The target was the TRAM domain of the ribosomal protein uS12 methylthiotransferase RimO from Francisella philomiragia subsp. philomiragia: QRFVGTEQQVIIDVINKDENYAIGRTKYDAPEVDGQVIIGDALERNLKVGEFATVEITESTEYDLIAD

The starting binder was a 126-residue nanobody: AVQLQASGGGFVQPGGSLRLSCAASGFTSDSHAMGWFRQAPGKEREFVSAINLRDGSTYYADSVKGRFTISRDNSKNTVYLQMNSLRAEDTATYYCARSVPLIRSNYDRERLWSVWGQGTQVTVSS

Predicted complex (target, then binder):
């Protein structure tokens, strides 16, 4: 996917504290990222719902992106 | 909350074998990977091995390929690391971890591992 290996700005929608990851959306509206961005290590990175974070996209699935 | 319990560490002579276990409890799902990292004194924590719980595919750091084997039980709540032909440089604290959902690559990126066990010591010495 064209986003893998890039840094993207992601707005944080949800923090899963029990499993230490976040879910967000990119600021770019593109068909291949209509789903979610799953972001690791959310607690130590101090990610907060409603804020933007810069993340590196490490992988894409059919509908979602994985980032750190 | 998901918790990971690692066990099976110990003292062993070079050339020996140990088997590590990591049991997950709490809410679990097969959309994750489970795996092992290790850290020796004075060194950075490094990736050892991972298994994707959905499809059973396995991954190994170059330093352990051919000597270590990761596997899972039928419930997918416990993973094992069989360590054969152990060397002094394998001495480390071994940490079990579980990834963020949907991971299929980049297993060496620590930030993609969302739950960590406390670790078990492996010491390889004559």
């Amino acid at each position: 996917q064209r986003f893998v290996g890039t840094e993207q700005q992601v707005i944080i929608d949800v923090i899963n504290k029990d499993e230490n990851y976040a879910i967000g959306r990119t600021k770019y509206d593109a068909p291949e990222v209509d789903g979610q961005v799953i972001i690791g290590d959310a607690l130590e990175r101090n990610l907060k719902v409603g804020e933007f974070a810069t993340v590196e996209i490490t992988e894409s699935t059919e509908y979602d992106l994985i980032a750190d | 909350a998901v918790q990971l319990q690692a066990s099976g560490g110990g003292f062993v002579q070079p050339g020996g074998s140990l088997r590590l276990s990591c049991a997950a409890s709490g809410f679990t799902s097969d959309s994750h990977a489970m795996g092992w990292f290790r850290q020796a004194p004075g060194k950075e924590r490094e990736f050892v091995s991972a298994i994707n719980l959905r499809d059973g595919s396995t991954y190994y750091a170059d330093s352990v390929k051919g000597r270590f084997t990761i596997s899972r039980d039928n419930s997918k709540n416990t993973v094992y690391l069989q360590m054969n032909s152990l060397r002094a440089e394998d001495t480390a604290t071994y940490y079990c971890a579980r990834s963020v959902p949907l991971i299929r690559s980049n297993y060496d990126r620590e930030r993609l591992w969302s739950v960590w066990g406390q670790g078990t010591q492996v010491t390889v010495s004559s």

The site lay across the target's strands and neighbouring loops, where Tyr21, Ile38 and Ile66 offered hydrophobic surface among the acidic Glu19, Asp41, Glu56, Glu59, Asp64 and Asp68. The nanobody engaged it mostly through CDR3, its third antigen-binding loop. Numbering runs sequentially along each chain and follows no antibody scheme.

Every structure and effect on binding described here was computed, not measured. Each mutant was built on the best design so far and compared with it, and only improvements were carried forward.

## Mutant 1: positions 101 and 114

The first mutant changed Pro101 to Ile and Ser114 to Lys, both in CDR3. The proline had rested against the target's Tyr21 and Ile38, while the serine touched Asn20 and hydrogen-bonded to the Glu19 backbone. The pair was predicted to disfavor binding. No reliable bound structure emerged, and neither substitution could be singled out.

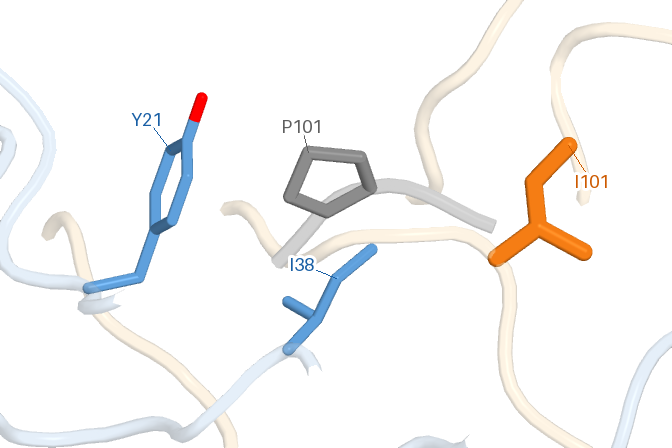
Pro101 to Ile overlaid on the earlier pose, with the old side chain gray, the new one orange and the target's Tyr21 and Ile38 blue. Only one of the repeated predictions is pictured each time, with dashes for its possible hydrogen bonds; the text counts only contacts that most of the models share.

## Mutant 2: positions 101 and 103

Pro101 to Phe came with Ile103 to Ser, replacing an isoleucine that only grazed the target's Glu59. Introducing both brought a decline in predicted binding. The binder's placement was uncertain, but losing proline's backbone constraint may have cost more than an aromatic ring could add.

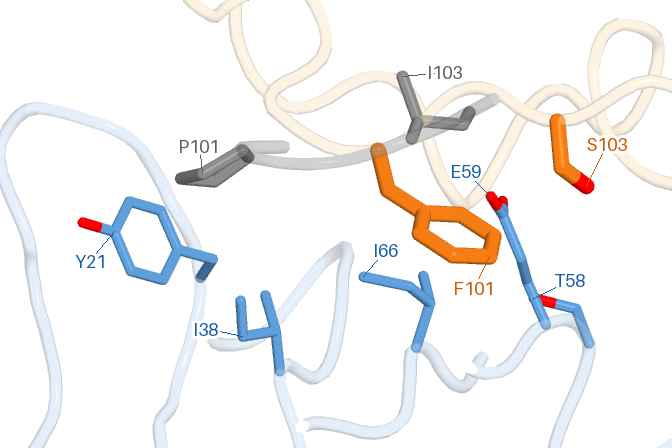
Pro101 to Phe and Ile103 to Ser on the earlier pose, near the target's Tyr21, Ile38 and Glu59.

## Mutant 3: positions 27 and 109

Phe27 to Val altered a CDR1 residue that brushed the target's Glu19. Alongside it, Arg109 to Lys replaced a CDR3 arginine that lay against the target's Thr58 and formed salt bridges with Glu56 and Asp68. Per the model, the pair probably lowered affinity, and it gave no dependable pose. Lysine keeps the charge but may span neighbouring acids less well than arginine's broad guanidinium group, although the CDR1 change could also have mattered.

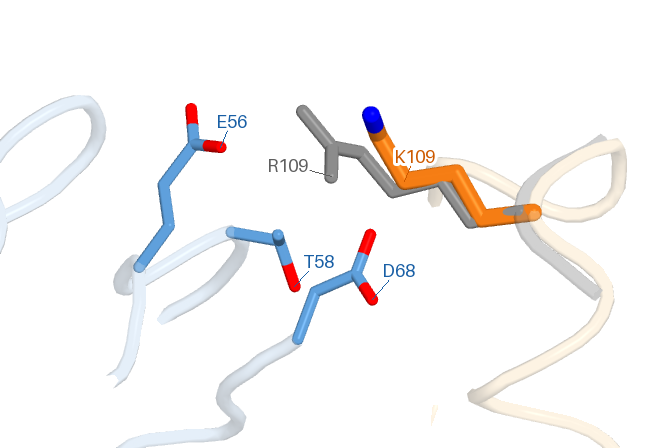
Arg109 to Lys beside the target's Glu56, Thr58 and Asp68.

## Mutant 4: positions 101 and 103

Pro101 to Ser put a small polar residue where proline had met the target's Tyr21 and Ile38, and Ile103 to Met changed the side chain skimming Glu59. The variant's predicted grip loosened. Its contacts were too uncertain to explain why.

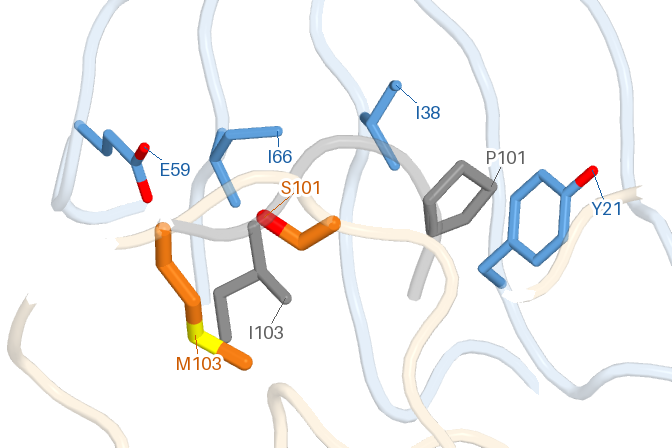
Pro101 to Ser and Ile103 to Met on the earlier pose, with the target's Tyr21, Ile38, Glu59 and Ile66.

## Mutant 5: position 105

Ser105 to Asp replaced a CDR3 serine held to the target's Glu59 by backbone and side-chain hydrogen bonds. With it, the model suggested, the binder might well bind less avidly. No trustworthy pose was found, but repulsion between the new aspartate and that glutamate was a plausible cause.

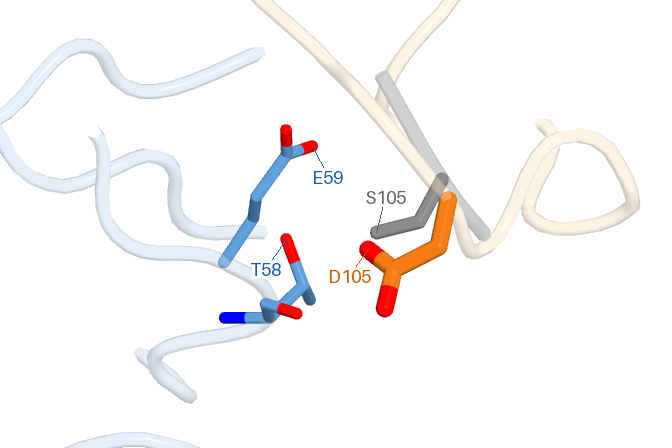
Ser105 to Asp on the earlier pose, beside the target's Thr58 and Glu59.

## Mutant 6: position 32

His32 to Tyr swapped a CDR1 residue that hydrogen-bonded to the target's Glu19. Relative to the best design so far, predicted affinity was roughly maintained. Tyrosine bonded to the same glutamate, so one polar ring apparently stood in for another. The substitution was not kept.

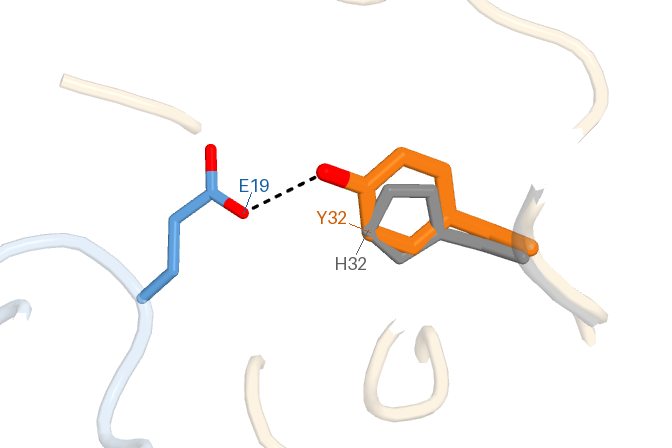
His32 to Tyr next to the target's Glu19.

## Mutant 7: position 102

Leu102 to Val shortened a CDR3 side chain nestled against the target's Ile38 and Asp64. This substitution disfavored binding in the model and left the complex poorly defined. Valine is also hydrophobic, but it branches closer to the backbone and may have lacked the necessary reach.

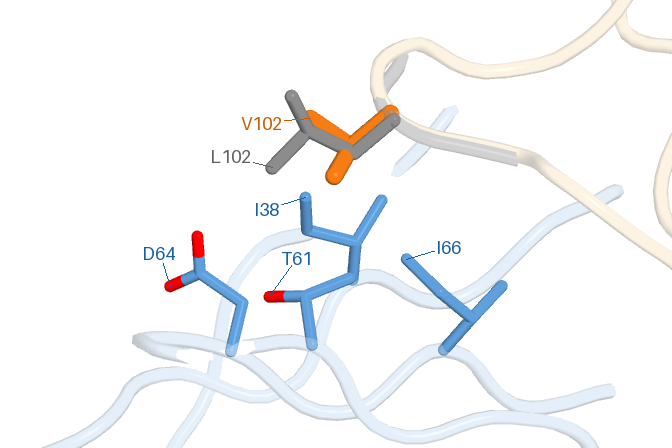
Leu102 to Val among the target's Ile38, Thr61, Asp64 and Ile66.

## Mutant 8: positions 98 and 105

Arg98 to Asn removed the charge that paired with the target's Glu19, and Ser105 to Gly removed the hydroxyl that bonded to Glu59. What followed was a drop in computed binding. Without a reliable structure, the loss of either polar interaction remained a reasonable explanation.

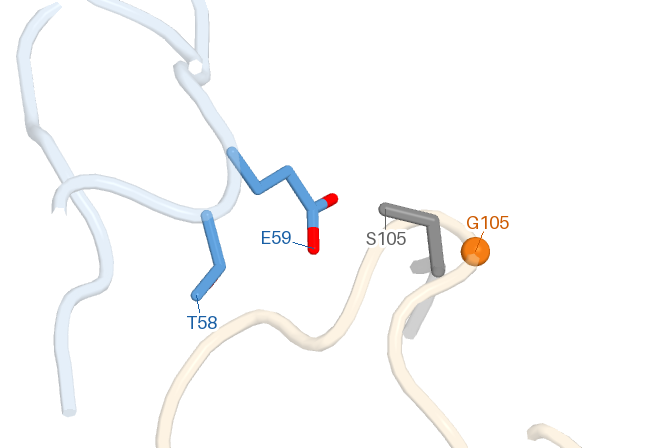
Ser105 to Gly on the earlier pose, near the target's Thr58 and Glu59.

## Mutant 9: positions 101 and 105

Pro101 to Val, facing the target's Tyr21 and Ile38, was combined with Ser105 to Trp, facing Glu59. According to the model, these probably reduced affinity. The binder could not be placed with confidence. Tryptophan may have been too bulky for the serine's spot, though its effect could not be separated from losing the proline.

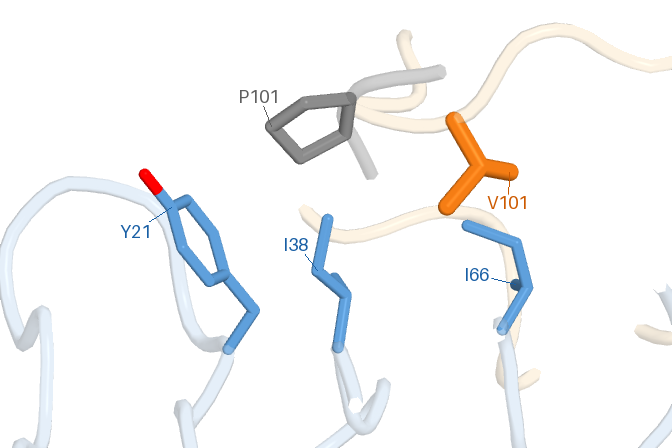
Pro101 to Val on the earlier pose, with the target's Tyr21, Ile38 and Ile66.

## Mutant 10: positions 101 and 112

Pro101 to Ala accompanied Leu112 to Asp, at a CDR3 leucine that sat against the target's Thr58, Ile66 and Asp68. The modelled hold on the target weakened, with no clear pose. Beyond any cost of changing the proline, an acid probably fitted poorly between a hydrophobic side chain and another acid.

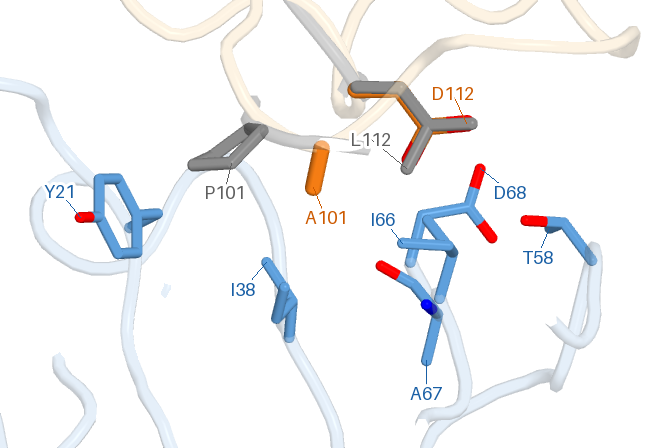
Leu112 to Asp and Pro101 to Ala on the earlier pose, with the target's Tyr21, Ile38, Thr58, Ile66 and Asp68.

## Mutant 11: positions 105 and 114

Ser105 to Asp returned with Ser114 to Thr, changing the serines that bonded to the target's Glu59 and Glu19, respectively. With both, the binder was expected to bind less avidly, and its position was unresolved. The aspartate had already been unfavorable alone, so this revealed little about threonine.

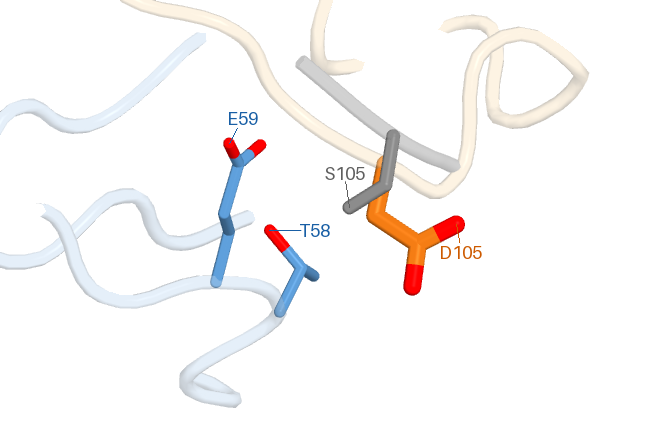
Ser105 to Asp overlaid on the earlier pose, by the target's Thr58 and Glu59.

## Mutant 12: position 114

Ser114 to Gly deleted the side chain that touched the target's Asn20 and bonded to the Glu19 backbone. Predicted affinity increased greatly over the best design so far, and the substitution was carried forward. Glycine made only faint contact with those residues, so the contacts did not explain the gain. It may have relieved crowding or allowed a backbone shape that seated the rest of CDR3 better.

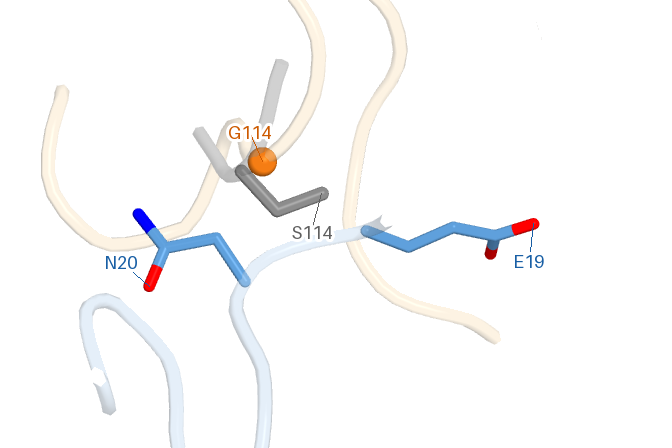
Ser114 to Gly beside the target's Glu19 and Asn20.

## Mutant 13: positions 98 and 114

Arg98 to Lys altered the salt-bridge partner of the target's Glu19, while Gly114 to Lys put a long side chain on the newly installed glycine. Together they were computed to disfavor binding. The binder adopted a different pose, in which Lys98 scarcely reached the target's Glu19 and Lys114 formed a salt bridge with the target's Asp68. The new charge pair apparently did not make up for what was disturbed.

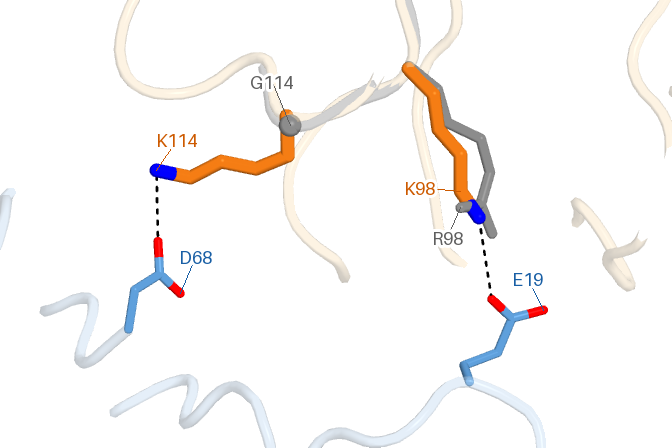
Gly114 to Lys and Arg98 to Lys near the target's Glu19 and Asp68, with the old binder laid onto the new pose.

## Mutant 14: position 114

Gly114 to Asp added an acid where glycine had lightly touched the target's Glu19 and Asn20. Introducing it produced a steep decline in predicted binding and no credible pose. Aspartate may have both taken away glycine's freedom and repelled the nearby glutamate.

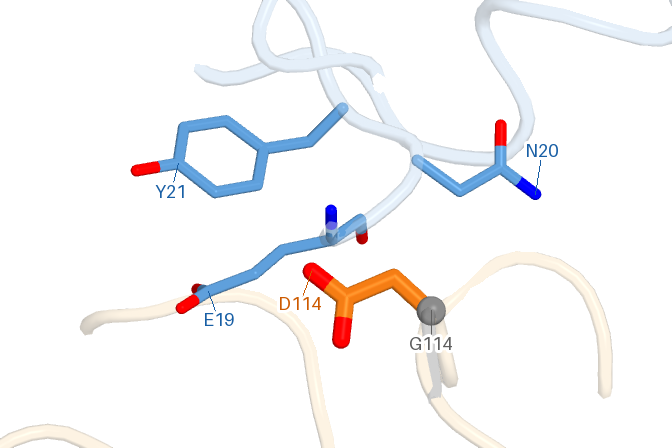
Gly114 to Asp on the earlier pose, with the target's Glu19, Asn20 and Tyr21.

## Mutant 15: positions 114 and 115

Gly114 to Gln was paired with Val115 to Ala, trimming a valine that leaned on the target's Glu19. Per the model, affinity probably fell sharply, and the bound arrangement was unclear. This fitted a preference for glycine even over an uncharged side chain, although the smaller residue at 115 could have contributed.

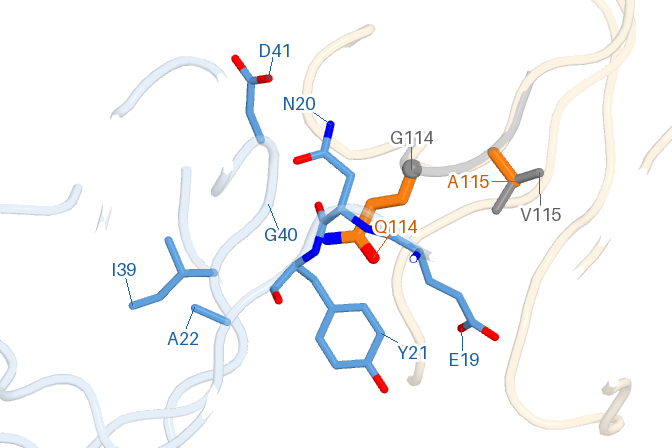
Gly114 to Gln and Val115 to Ala on the earlier pose, near the target's Glu19, Asn20, Tyr21 and Asp41.

## Mutant 16: positions 103 and 104

Ile103 to Leu and Arg104 to Asn changed neighbours beside the target's Glu59. The isoleucine had hardly touched it, whereas the arginine lay against it and made a backbone hydrogen bond. The predicted grip tightened, and both substitutions were kept.

Leu103 now pressed against the target's Ile66, and Asn104 preserved the backbone bond. Elsewhere, the binder's Leu102 and Leu112 lost contact with the target's Asp64 and Ile66, respectively. The new leucine's fit may have helped, but neither substitution was tested alone.

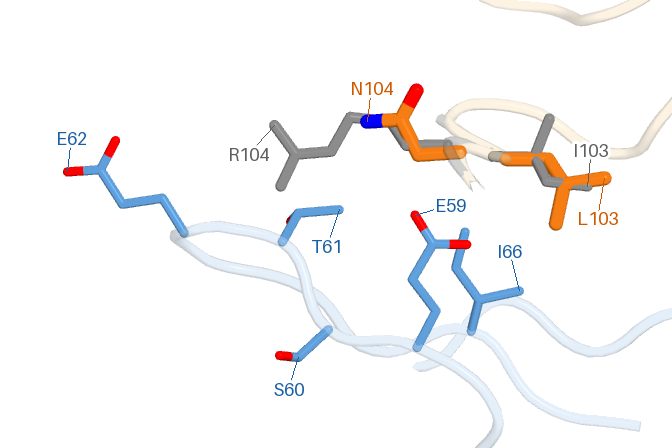
Arg104 to Asn and Ile103 to Leu with the target's Glu59, Thr61 and Ile66.

## Mutant 17: positions 106 and 111

Asn106 to Val replaced a residue that touched the target's Thr58 and bonded to its backbone. Arg111 to Ser replaced one that formed a salt bridge with the target's Asp41 and touched Asp68, but also sat near the target's Arg45. Computed affinity rose relative to the best design so far, and both were retained.

Val106 lay against the target's Glu59 and made a backbone hydrogen bond to it. Ser111 kept an existing backbone-to-backbone bond with the target's Asp41 and added a hydrogen bond to Asp68. The binder's Leu102 and Leu112 also regained their lost contacts. Closer packing and relief of the repulsion between arginines may together have outweighed the missing salt bridge.

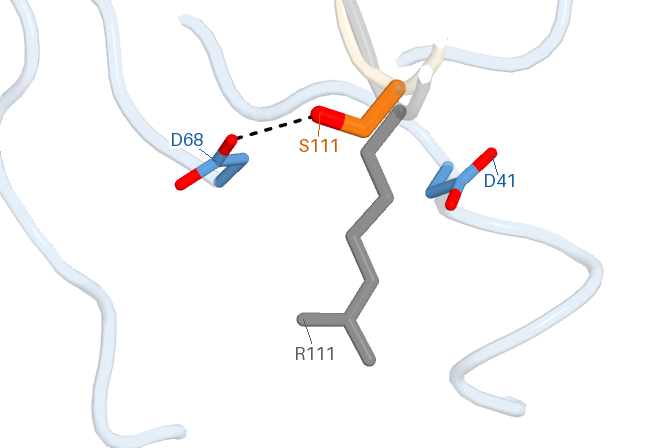
Arg111 to Ser beside the target's Asp41 and Asp68.

## What the target favored

The best design overall was mutant 17, which carried Ile103 to Leu, Arg104 to Asn, Asn106 to Val, Arg111 to Ser and Ser114 to Gly. Its interface was modelled with confidence, and it was predicted to bind far better than the start.

Its sequence was: AVQLQASGGGFVQPGGSLRLSCAASGFTSDSHAMGWFRQAPGKEREFVSAINLRDGSTYYADSVKGRFTISRDNSKNTVYLQMNSLRAEDTATYYCARSVPLLNSVYDRESLWGVWGQGTQVTVSS

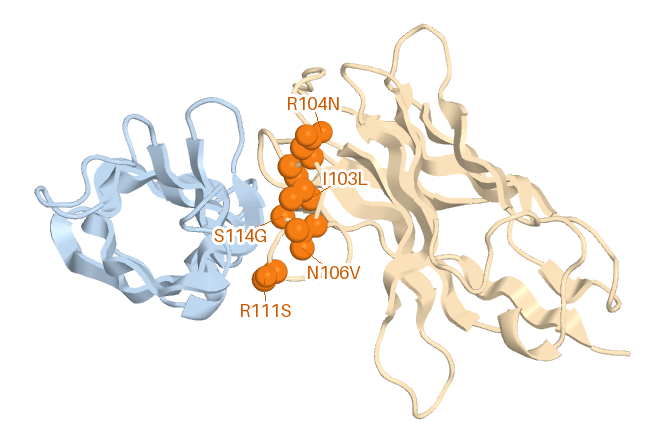
The final complex, with the target pale blue, the binder pale orange and side chains that differ from the start as orange spheres.

The predictions favored a CDR3 that combined hydrophobic packing with well-placed polar groups. The binder's Val100, Pro101 and Leu102 covered the target's Tyr21 and Ile38 patch, and its Leu112 covered Thr58 and Ile66. Binder residues 104 to 106 held the target's Glu59 through their backbone, helped by the Ser105 hydroxyl. Arg98 paired with the target's Glu19, and Arg109 with its Glu56 and Asp68.

The clearest single preference was for glycine at binder position 114. Leu103 with Asn104, and Val106 with Ser111, were favored as pairs. Each pair removed an arginine, suggesting that even on this acidic surface the placement of positive charge mattered more than its amount.

The predictions argued against aspartate at binder positions 105 and 114, and against shortening Leu102 to valine. Every mutant that replaced the binder's Arg98, Pro101, Arg109, Leu112 or Val115 also fared worse, though always alongside another substitution, so keeping those residues was the cautious choice.